Reading a minibinder's interface with sigma-70

The target, RNA polymerase subunit sigma-70 (possibly a single domain of it): MESDEELVRRTLSEGSHHFGVLIQRYADYLFGLGMRLTSGNKELAEDISQQAFMRSFTYLKSFNSQKKFKHWLTGIAVNCYKDLIQKESQYLSLNIKDEPNYTPHLEGNTDFFNLIKPLNEDEKVLFTLKYVYEYQVNEIADLLNQKLGTVKSKLSRAVEKLT

The starting binder, a 90-residue miniprotein: MTREEIRREYEELKRQYGDRFNGYSDAALELLLEAFEELEEEGSSEGFWEIVKEAVKRLASLEGEERDLYIVRVMIQAIMILSRIRRRRR

Structure prediction before any mutation:
């Protein structure tokens, strides 16, 4: 099984079909992340995944191969999420309840979504990465390009809101 | 459509555009065709054959970087469909 970093190298030197392997490897991961960040919105979760894969391919030459591809991809997906919630905020001010294909089937853990409801979007990202995906704080700081102290401070505040 | 009929129609469609495909576009289209075959088996393939035909047309007409980006877009679409089907079967 080829490493992520080898697949990136081969994508850049040999051709784009090697990137298909990375898509296959991370499709479920990105969808799951998107579902948690969007509180079970399947359409937005798929949109986040598609945009994250497309952006990561577009900027693939910028990937630092001494770092983990999964972490780099996760950071891109978080940025895609943030972009989409800005657009959703504009949409929400006009009409918030008529999502196409919205059914009350929120896949997975609706107790989790209710638990983190008091958190703002930045706090939801940090809490999800830390407690659902078990990233270490230094890994979160690196993948979000934030200072370690800032991540620690925001997580501490997030935990206080939930207790 | 049976898998055999799908494959026959697909090869006929590609033949109409001659020598405009390479290994990379073929790999992406094969993934898309696999996604169609799986949707057909579930009875949820409505309109998807038109998506396959459009992808073939676009890849036959696109060049350079725009073509490479479209190849990746097709792969993403196909793989996410196949992944969704796999999740439903678990």
């Amino acid at each position: 099984m080829e490493s992520d970093e080898e697949l990136v190298r081969r994508t850049l030197s040999e051709g784009s079909h090697h990137f298909g392997v990375l898509i296959q490897r991370y499709a479920d991961y990105l969808f799951g992340l998107g579902m948690r960040l969007t509180s079970g919105n399947k359409e937005l979760a798929e949109d986040i995944s598609q945009q994250a894969f497309m952006r990561s391919f577009t900027y693939l030459k910028s990937f630092n191969s001494q770092k983990k591809f999964k972490h780099w991809l996760t950071g891109i997906a978080v940025n895609c999420y943030k972009d989409l919630i800005q657009k959703e905020s504009q949409y929400l001010s006009l009409n918030i309840k008529d999502e196409p294909n919205y059914t009350p089937h929120l896949e997975g853990n609706t107790d989790f979504f209710n638990l983190i409801k008091p958190l703002n979007e930045d706090e939801k990202v940090l809490f999800t990465l830390k407690y659902v995906y078990e990233y270490q704080v230094n890994e979160i700081a690196d993948l979000l390009n934030q200072k370690l102290g800032t991540v620690k401070s925001k997580l501490s505040r997030a935990v206080e809101k939930l207790t | 459509m049976t898998r055999e009929e799908i494959r026959r129609e697909y090869e006929e469609l590609k033949r109409q555009y001659g020598d405009r495909f390479n290994g990379y576009s073929d790999a992406a289209l094969e993934l898309l065709l696999e996604a169609f075959e799986e949707l057909e088996e579930e009875g949820s393939s409505e309109g998807f054959w038109e998506i396959v035909k459009e992808a073939v047309k676009r890849l036959a007409s696109l060049e350079g970087e725009e073509r490479d980006l479209y190849i990746v877009r097709v792969m993403i679409q196909a793989i996410m469909i196949l992944s969704r089907i796999r999740r439903r079967r678990r």

The site is mostly helical. It includes a hydrophobic patch of target residues F19, I23, F53, M54 and F57, with H17 toward one end and the acidic D28 and E46 toward the other. The binder lays its fourth helix along this surface, while its second helix reaches target H17.

All structures and effects here are computed, and none has been confirmed by experiment. Each design adds mutations to the incumbent, the best design so far, and is compared with it.

We begin with I71->V and M80->L. Binder I71 only grazes target S16, while M80 lies against target E46, S49 and Q50. Put simply, the pair is predicted to make this binder stick more tightly, and this design becomes the incumbent. V71 remains peripheral, whereas L80 meets target A27, S49, Q50 and F53. Leucine may fit better here, though this comparison cannot separate the mutations.

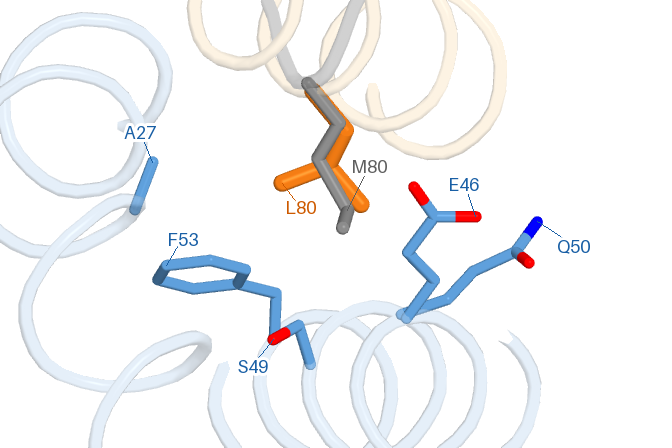
M80->L near target A27, E46, S49, Q50 and F53, with the old side chain gray, the new one orange and target residues blue. Only one of the repeated predictions is pictured each time, with dashes for its possible hydrogen bonds; the text counts only contacts that most of the models share.

Next come L69->A and R84->F. Binder L69 rests on target M54 and F57, and R84 forms a salt bridge with target E46. There is reason to expect much weaker binding, so the incumbent stays. A69 hardly reaches its former partners, and F84 only brushes target K42 and E46. Hydrophobic contact and a charge pair disappear together, and either could be responsible.

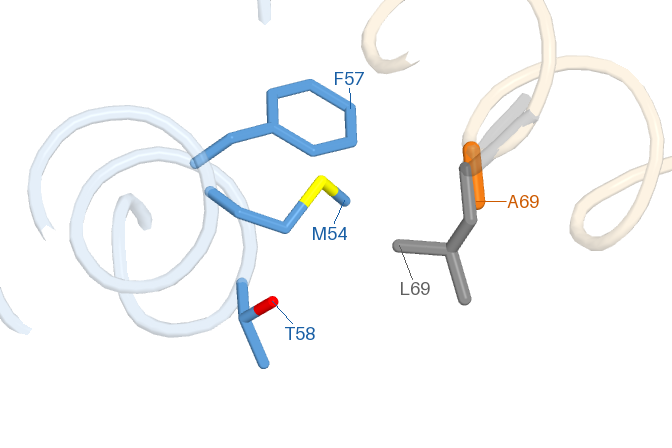
L69->A beside target M54, F57 and T58.

Binder Y24, on the second helix, touches target G15 and H17 and hydrogen-bonds to the backbone of target E14. Consider Y24->E, which is predicted to improve binding and is carried into the incumbent. Glutamate keeps the contacts with G15 and H17 but gives up the hydrogen bond. The contacts do not explain the gain, but that bond appears dispensable.

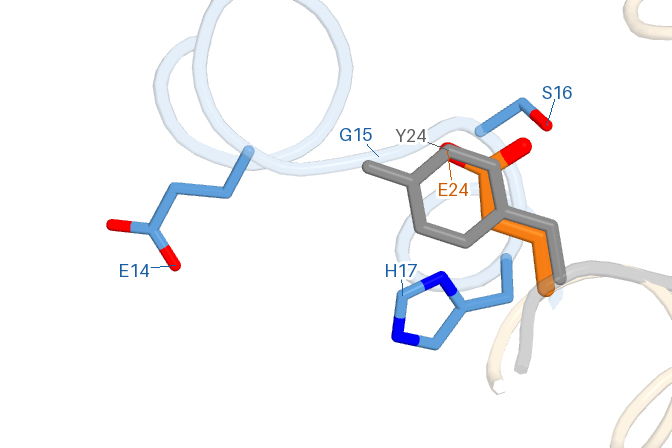
Y24->E beside target E14, G15, S16 and H17.

Another design combines V72->H and R73->Y. Binder V72 sits against target F19 and F57, and R73 against target M54. The predicted outlook for binding is strongly negative, and both are dropped. Y73 still meets M54, but H72 loses F19, and neighboring contacts loosen. A larger, polar histidine may suit this hydrophobic spot poorly, although tyrosine could share the blame.

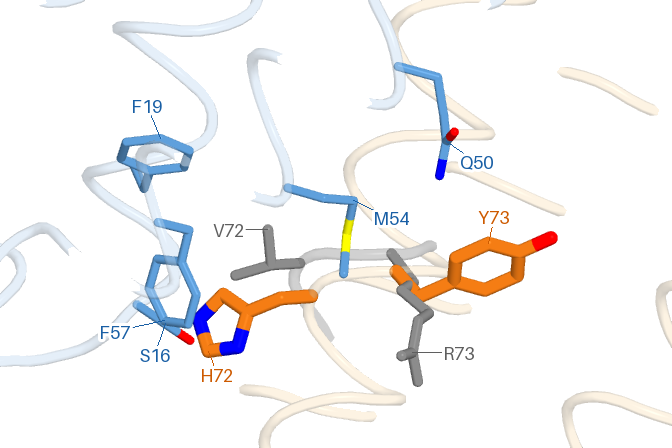
V72->H and R73->Y near target S16, F19, Q50, M54 and F57.

I76->F alters a central binder residue that touches target I23, Q50, F53 and M54. In the prediction, this binder sticks far less tightly than the incumbent. F76 trades target M54 for S49, the binder shifts, and its I79 and L80 lose contacts. The ring is probably too bulky to fit without displacing the helix.

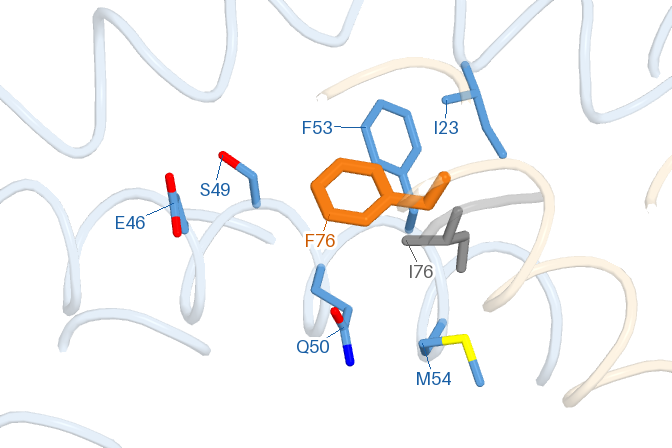
I76->F among target I23, E46, S49, Q50, F53 and M54.

S83->R and R90->Q both lie near target D28. Binder S83 skims target A27 and D28, while the terminal R90 makes a salt bridge with D28. Binding is expected to be neither stronger nor weaker, so the incumbent stands. R83 gains a bridge to D28 as Q90 loses steady contact. The changes may cancel, or neither may matter much.

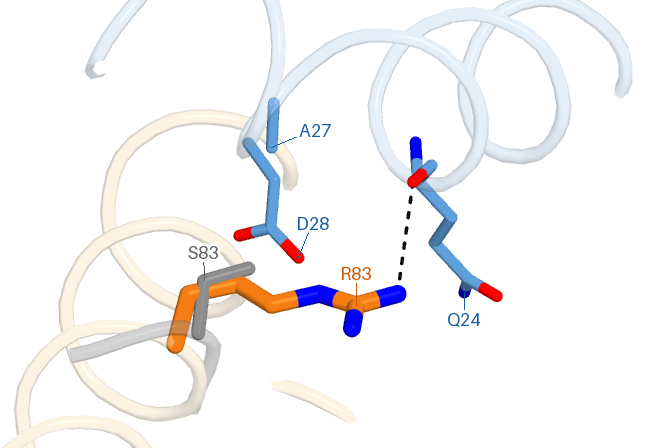
S83->R near target Q24, A27 and D28.

Binder R87 also bridges to target D28, and it leans on target F31. Take R87->E, which is predicted to worsen binding and is set aside. Both interactions vanish, and a negative charge now sits close to D28. Repulsion plausibly adds to the cost of losing arginine.

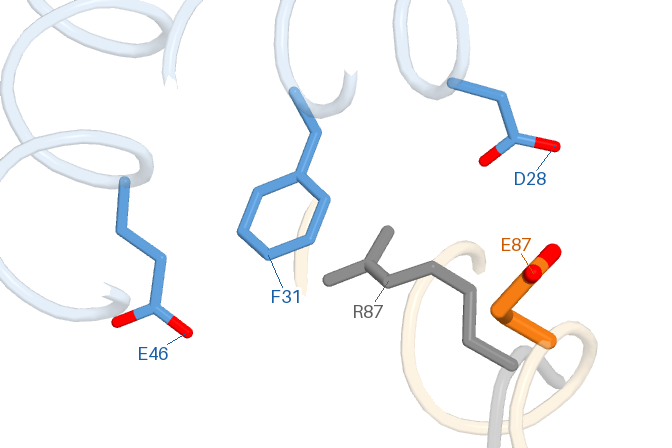
R87->E near target D28, F31 and E46.

Now E24->F is paired with L80->R. In the incumbent, binder E24 touches target G15 and H17, and L80 touches target S49 and Q50. The computed outlook is sharply negative, and neither is kept. F24 meets target S16, H17 and F57, while R80 reaches target F31 and bridges to E46. However, the binder shifts, and its L69, V72 and M75 each lose a partner. New contacts apparently fail to repay that disruption, whichever mutation causes it.

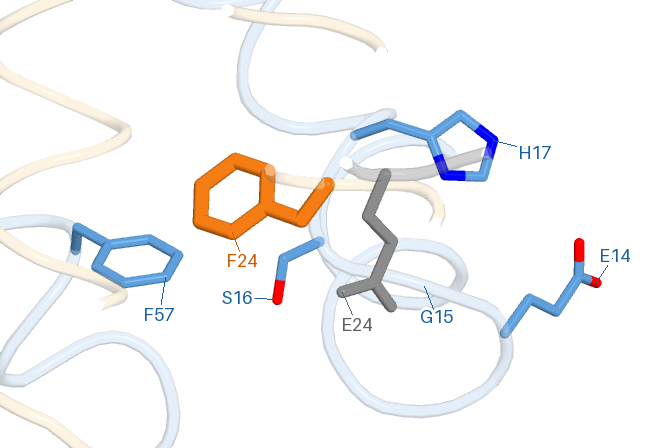
E24->F near target E14, G15, S16, H17 and F57.

R73->Q replaces the binder arginine lying against target M54. The binder is predicted to stick about as well as before, leaving the incumbent in place. The shorter glutamine scarcely reaches M54, suggesting that neither this contact nor the charge contributes much.

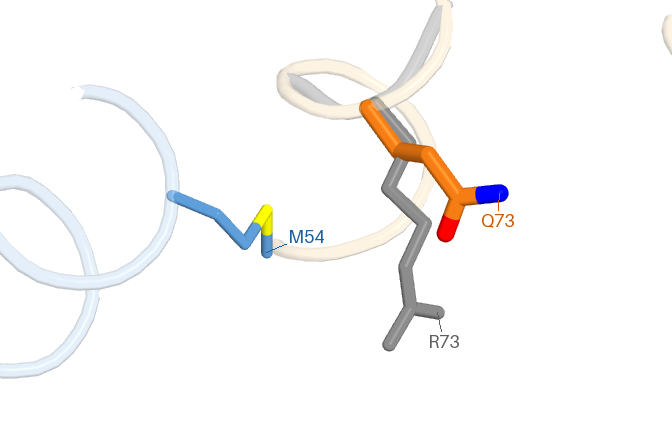
R73->Q beside target M54.

R90->K changes the binder's terminal partner for target D28. We can expect about the same binding, and R90 stays. Lysine makes no lasting contact with the target. Chain ends are often mobile, which may explain why this bridge seems worth so little.

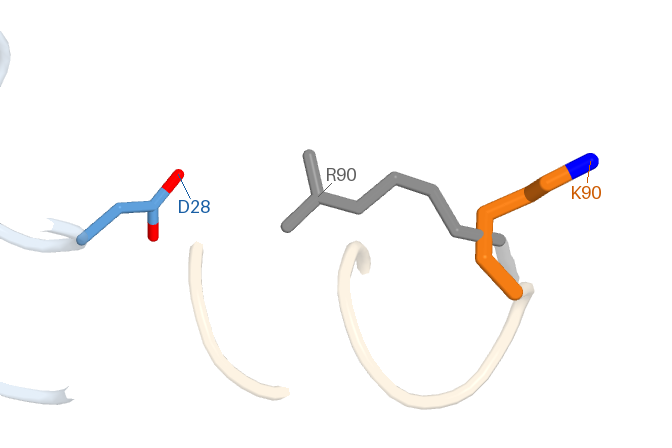
R90->K near target D28.

Return to binder L80, against target S49 and Q50, and consider L80->Q. Modelled binding hardly changes, so leucine remains. Glutamine hydrogen-bonds to the backbone of target E46. Elsewhere, binder V72 and M75 gain hydrophobic contacts, while R87 and R90 lose their bridges to target D28. These changes may balance, and position 80 evidently need not be hydrophobic.

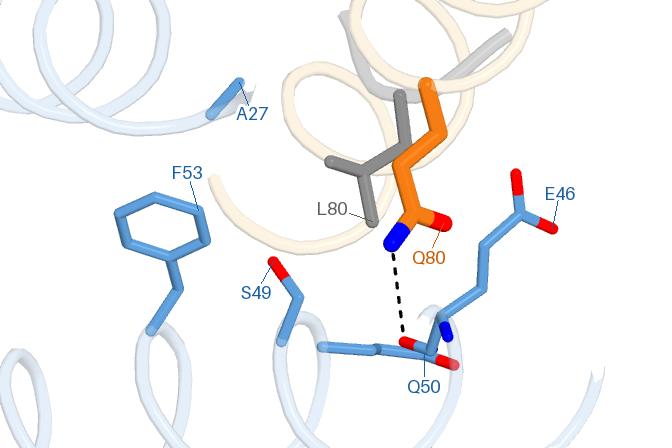
L80->Q among target A27, E46, S49, Q50 and F53.

V71->I restores the starting residue where the binder just brushes target S16. The predicted outlook is neutral, and the incumbent keeps valine. Isoleucine touches S16 just as lightly. This reversal is informative because it points to M80->L as the likely source of the first design's gain.

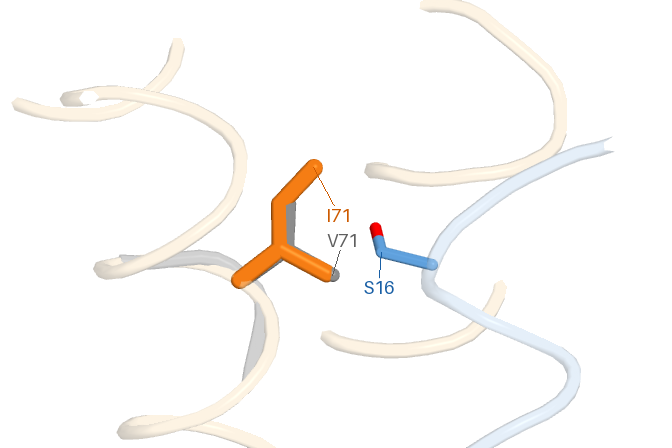
V71->I beside target S16.

M75->S shortens a binder side chain that covers target H17 and G20. Simply put, the binder is predicted to stick less tightly, so methionine stays. Serine loses both contacts and only grazes target I23. Glycine has no side chain, so the surface at G20 probably needs a long partner to cover it.

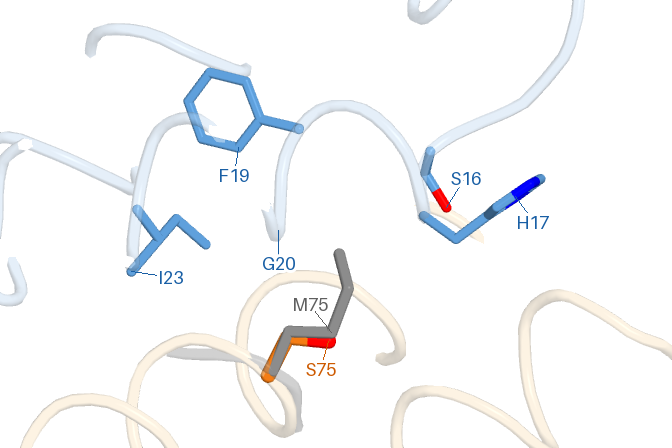
M75->S near target S16, H17, F19, G20 and I23.

One helical turn along, I79->F changes the binder residue resting on target G20, I23 and Q24. Binding is expected to be much weaker, and the mutation is discarded. Phenylalanine keeps the same partners, though binder L80 loses target S49. The contacts explain little of so large a drop, but a rigid ring may fit poorly where the helices approach closely.

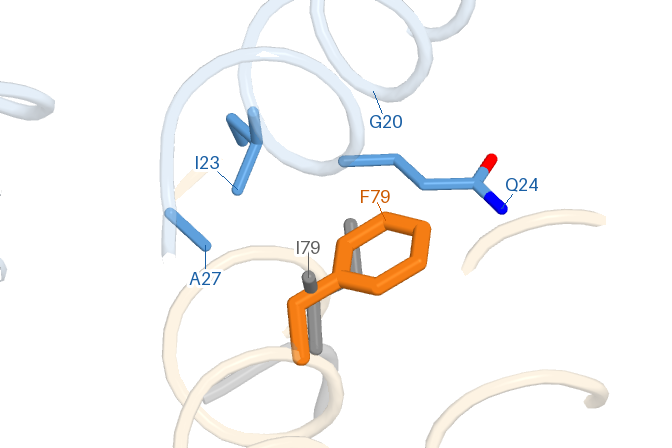
I79->F against target G20, I23, Q24 and A27.

Consider R87->K, at the binder arginine that engages target D28 and F31. It is predicted to worsen binding, and R87 remains. Lysine hardly reaches D28 and loses F31, while binder R90 also loses its bridge. Since both glutamate and lysine fall short, charge alone seems insufficient. Arginine's reach and flat guanidinium group probably let it engage the acid and the ring together.

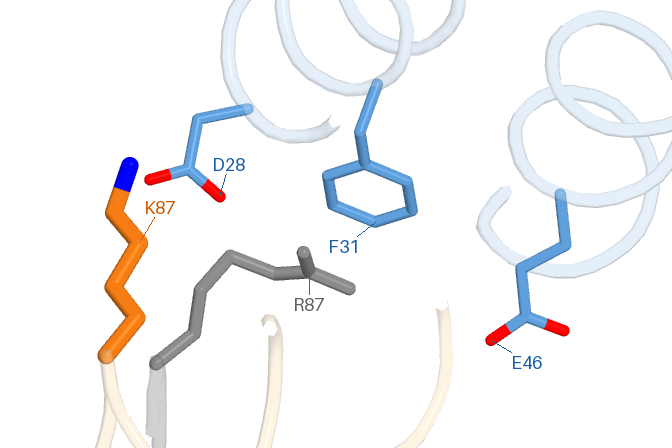
R87->K near target D28, F31 and E46.

I76->T revisits the binder residue amid target I23, Q50, F53 and M54. The computed outlook is neutral, and the incumbent holds. Threonine keeps Q50 and F53, while binder V72 picks up target M54 and binder D68 meets target F57. Neighbors may compensate for a smaller side chain here more easily than they accommodate a larger one.

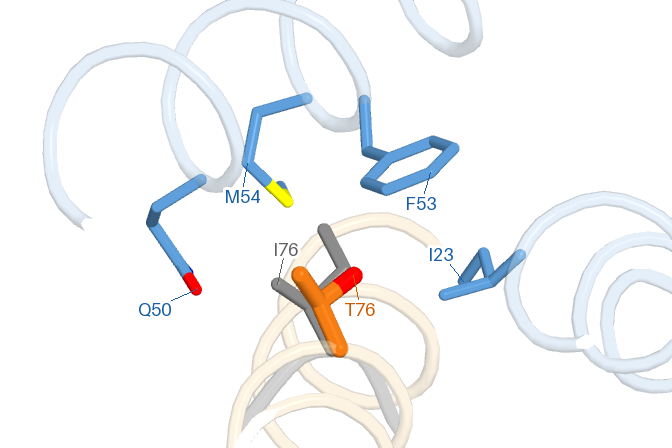
I76->T among target I23, Q50, F53 and M54.

D68->M comes with I76->V. Binder D68 lightly touches target S16 and F57, and I76 again contacts target I23, Q50, F53 and M54. Predicted grip is about the same, so neither is adopted. M68 settles against F57, and V76 loses M54, which binder V72 takes up. This fits a tolerance for smaller branched residues at 76, although the two mutations could offset each other.

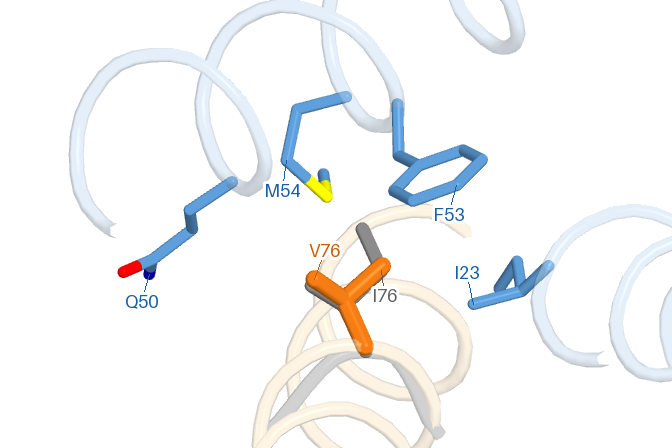
I76->V among target I23, Q50, F53 and M54.

The best design overall carries Y24->E, I71->V and M80->L. It is predicted to bind better than the start, with a confidently modelled interface.

Its sequence: MTREEIRREYEELKRQYGDRFNGESDAALELLLEAFEELEEEGSSEGFWEIVKEAVKRLASLEGEERDLYVVRVMIQAILILSRIRRRRR

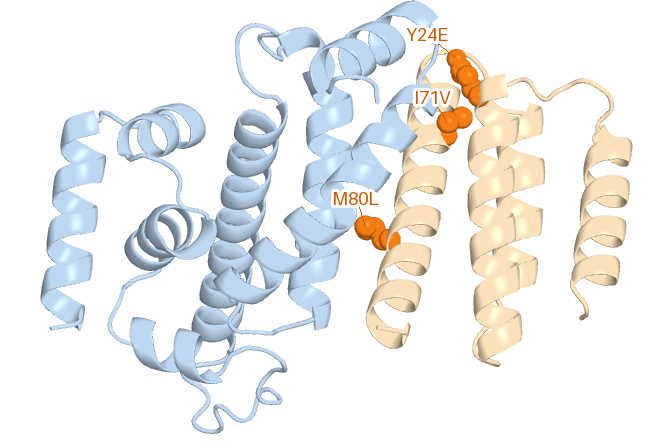
The final complex, with the target pale blue, the binder pale orange and side chains that differ from the start as orange spheres.

For this target, the predictions favor a closely fitted helix with a long side chain such as methionine at binder position 75, isoleucine at 79, and a modest branched residue at 76. Aromatic rings at 76 or 79, and serine at 75, are best avoided. Binder L69 and V72 on the hydrophobic patch, and R84 opposite target E46, are worth retaining, though the evidence comes only from paired mutations.

Around that core, the predictions favor arginine at binder position 87, facing target D28 and F31, over either lysine or glutamate. They prefer glutamate to tyrosine at 24, and leucine or glutamine to methionine at 80. Binder positions 71, 73 and 90 appear more forgiving. Throughout, a new contact seems worth little if it disturbs the fit of the fourth helix.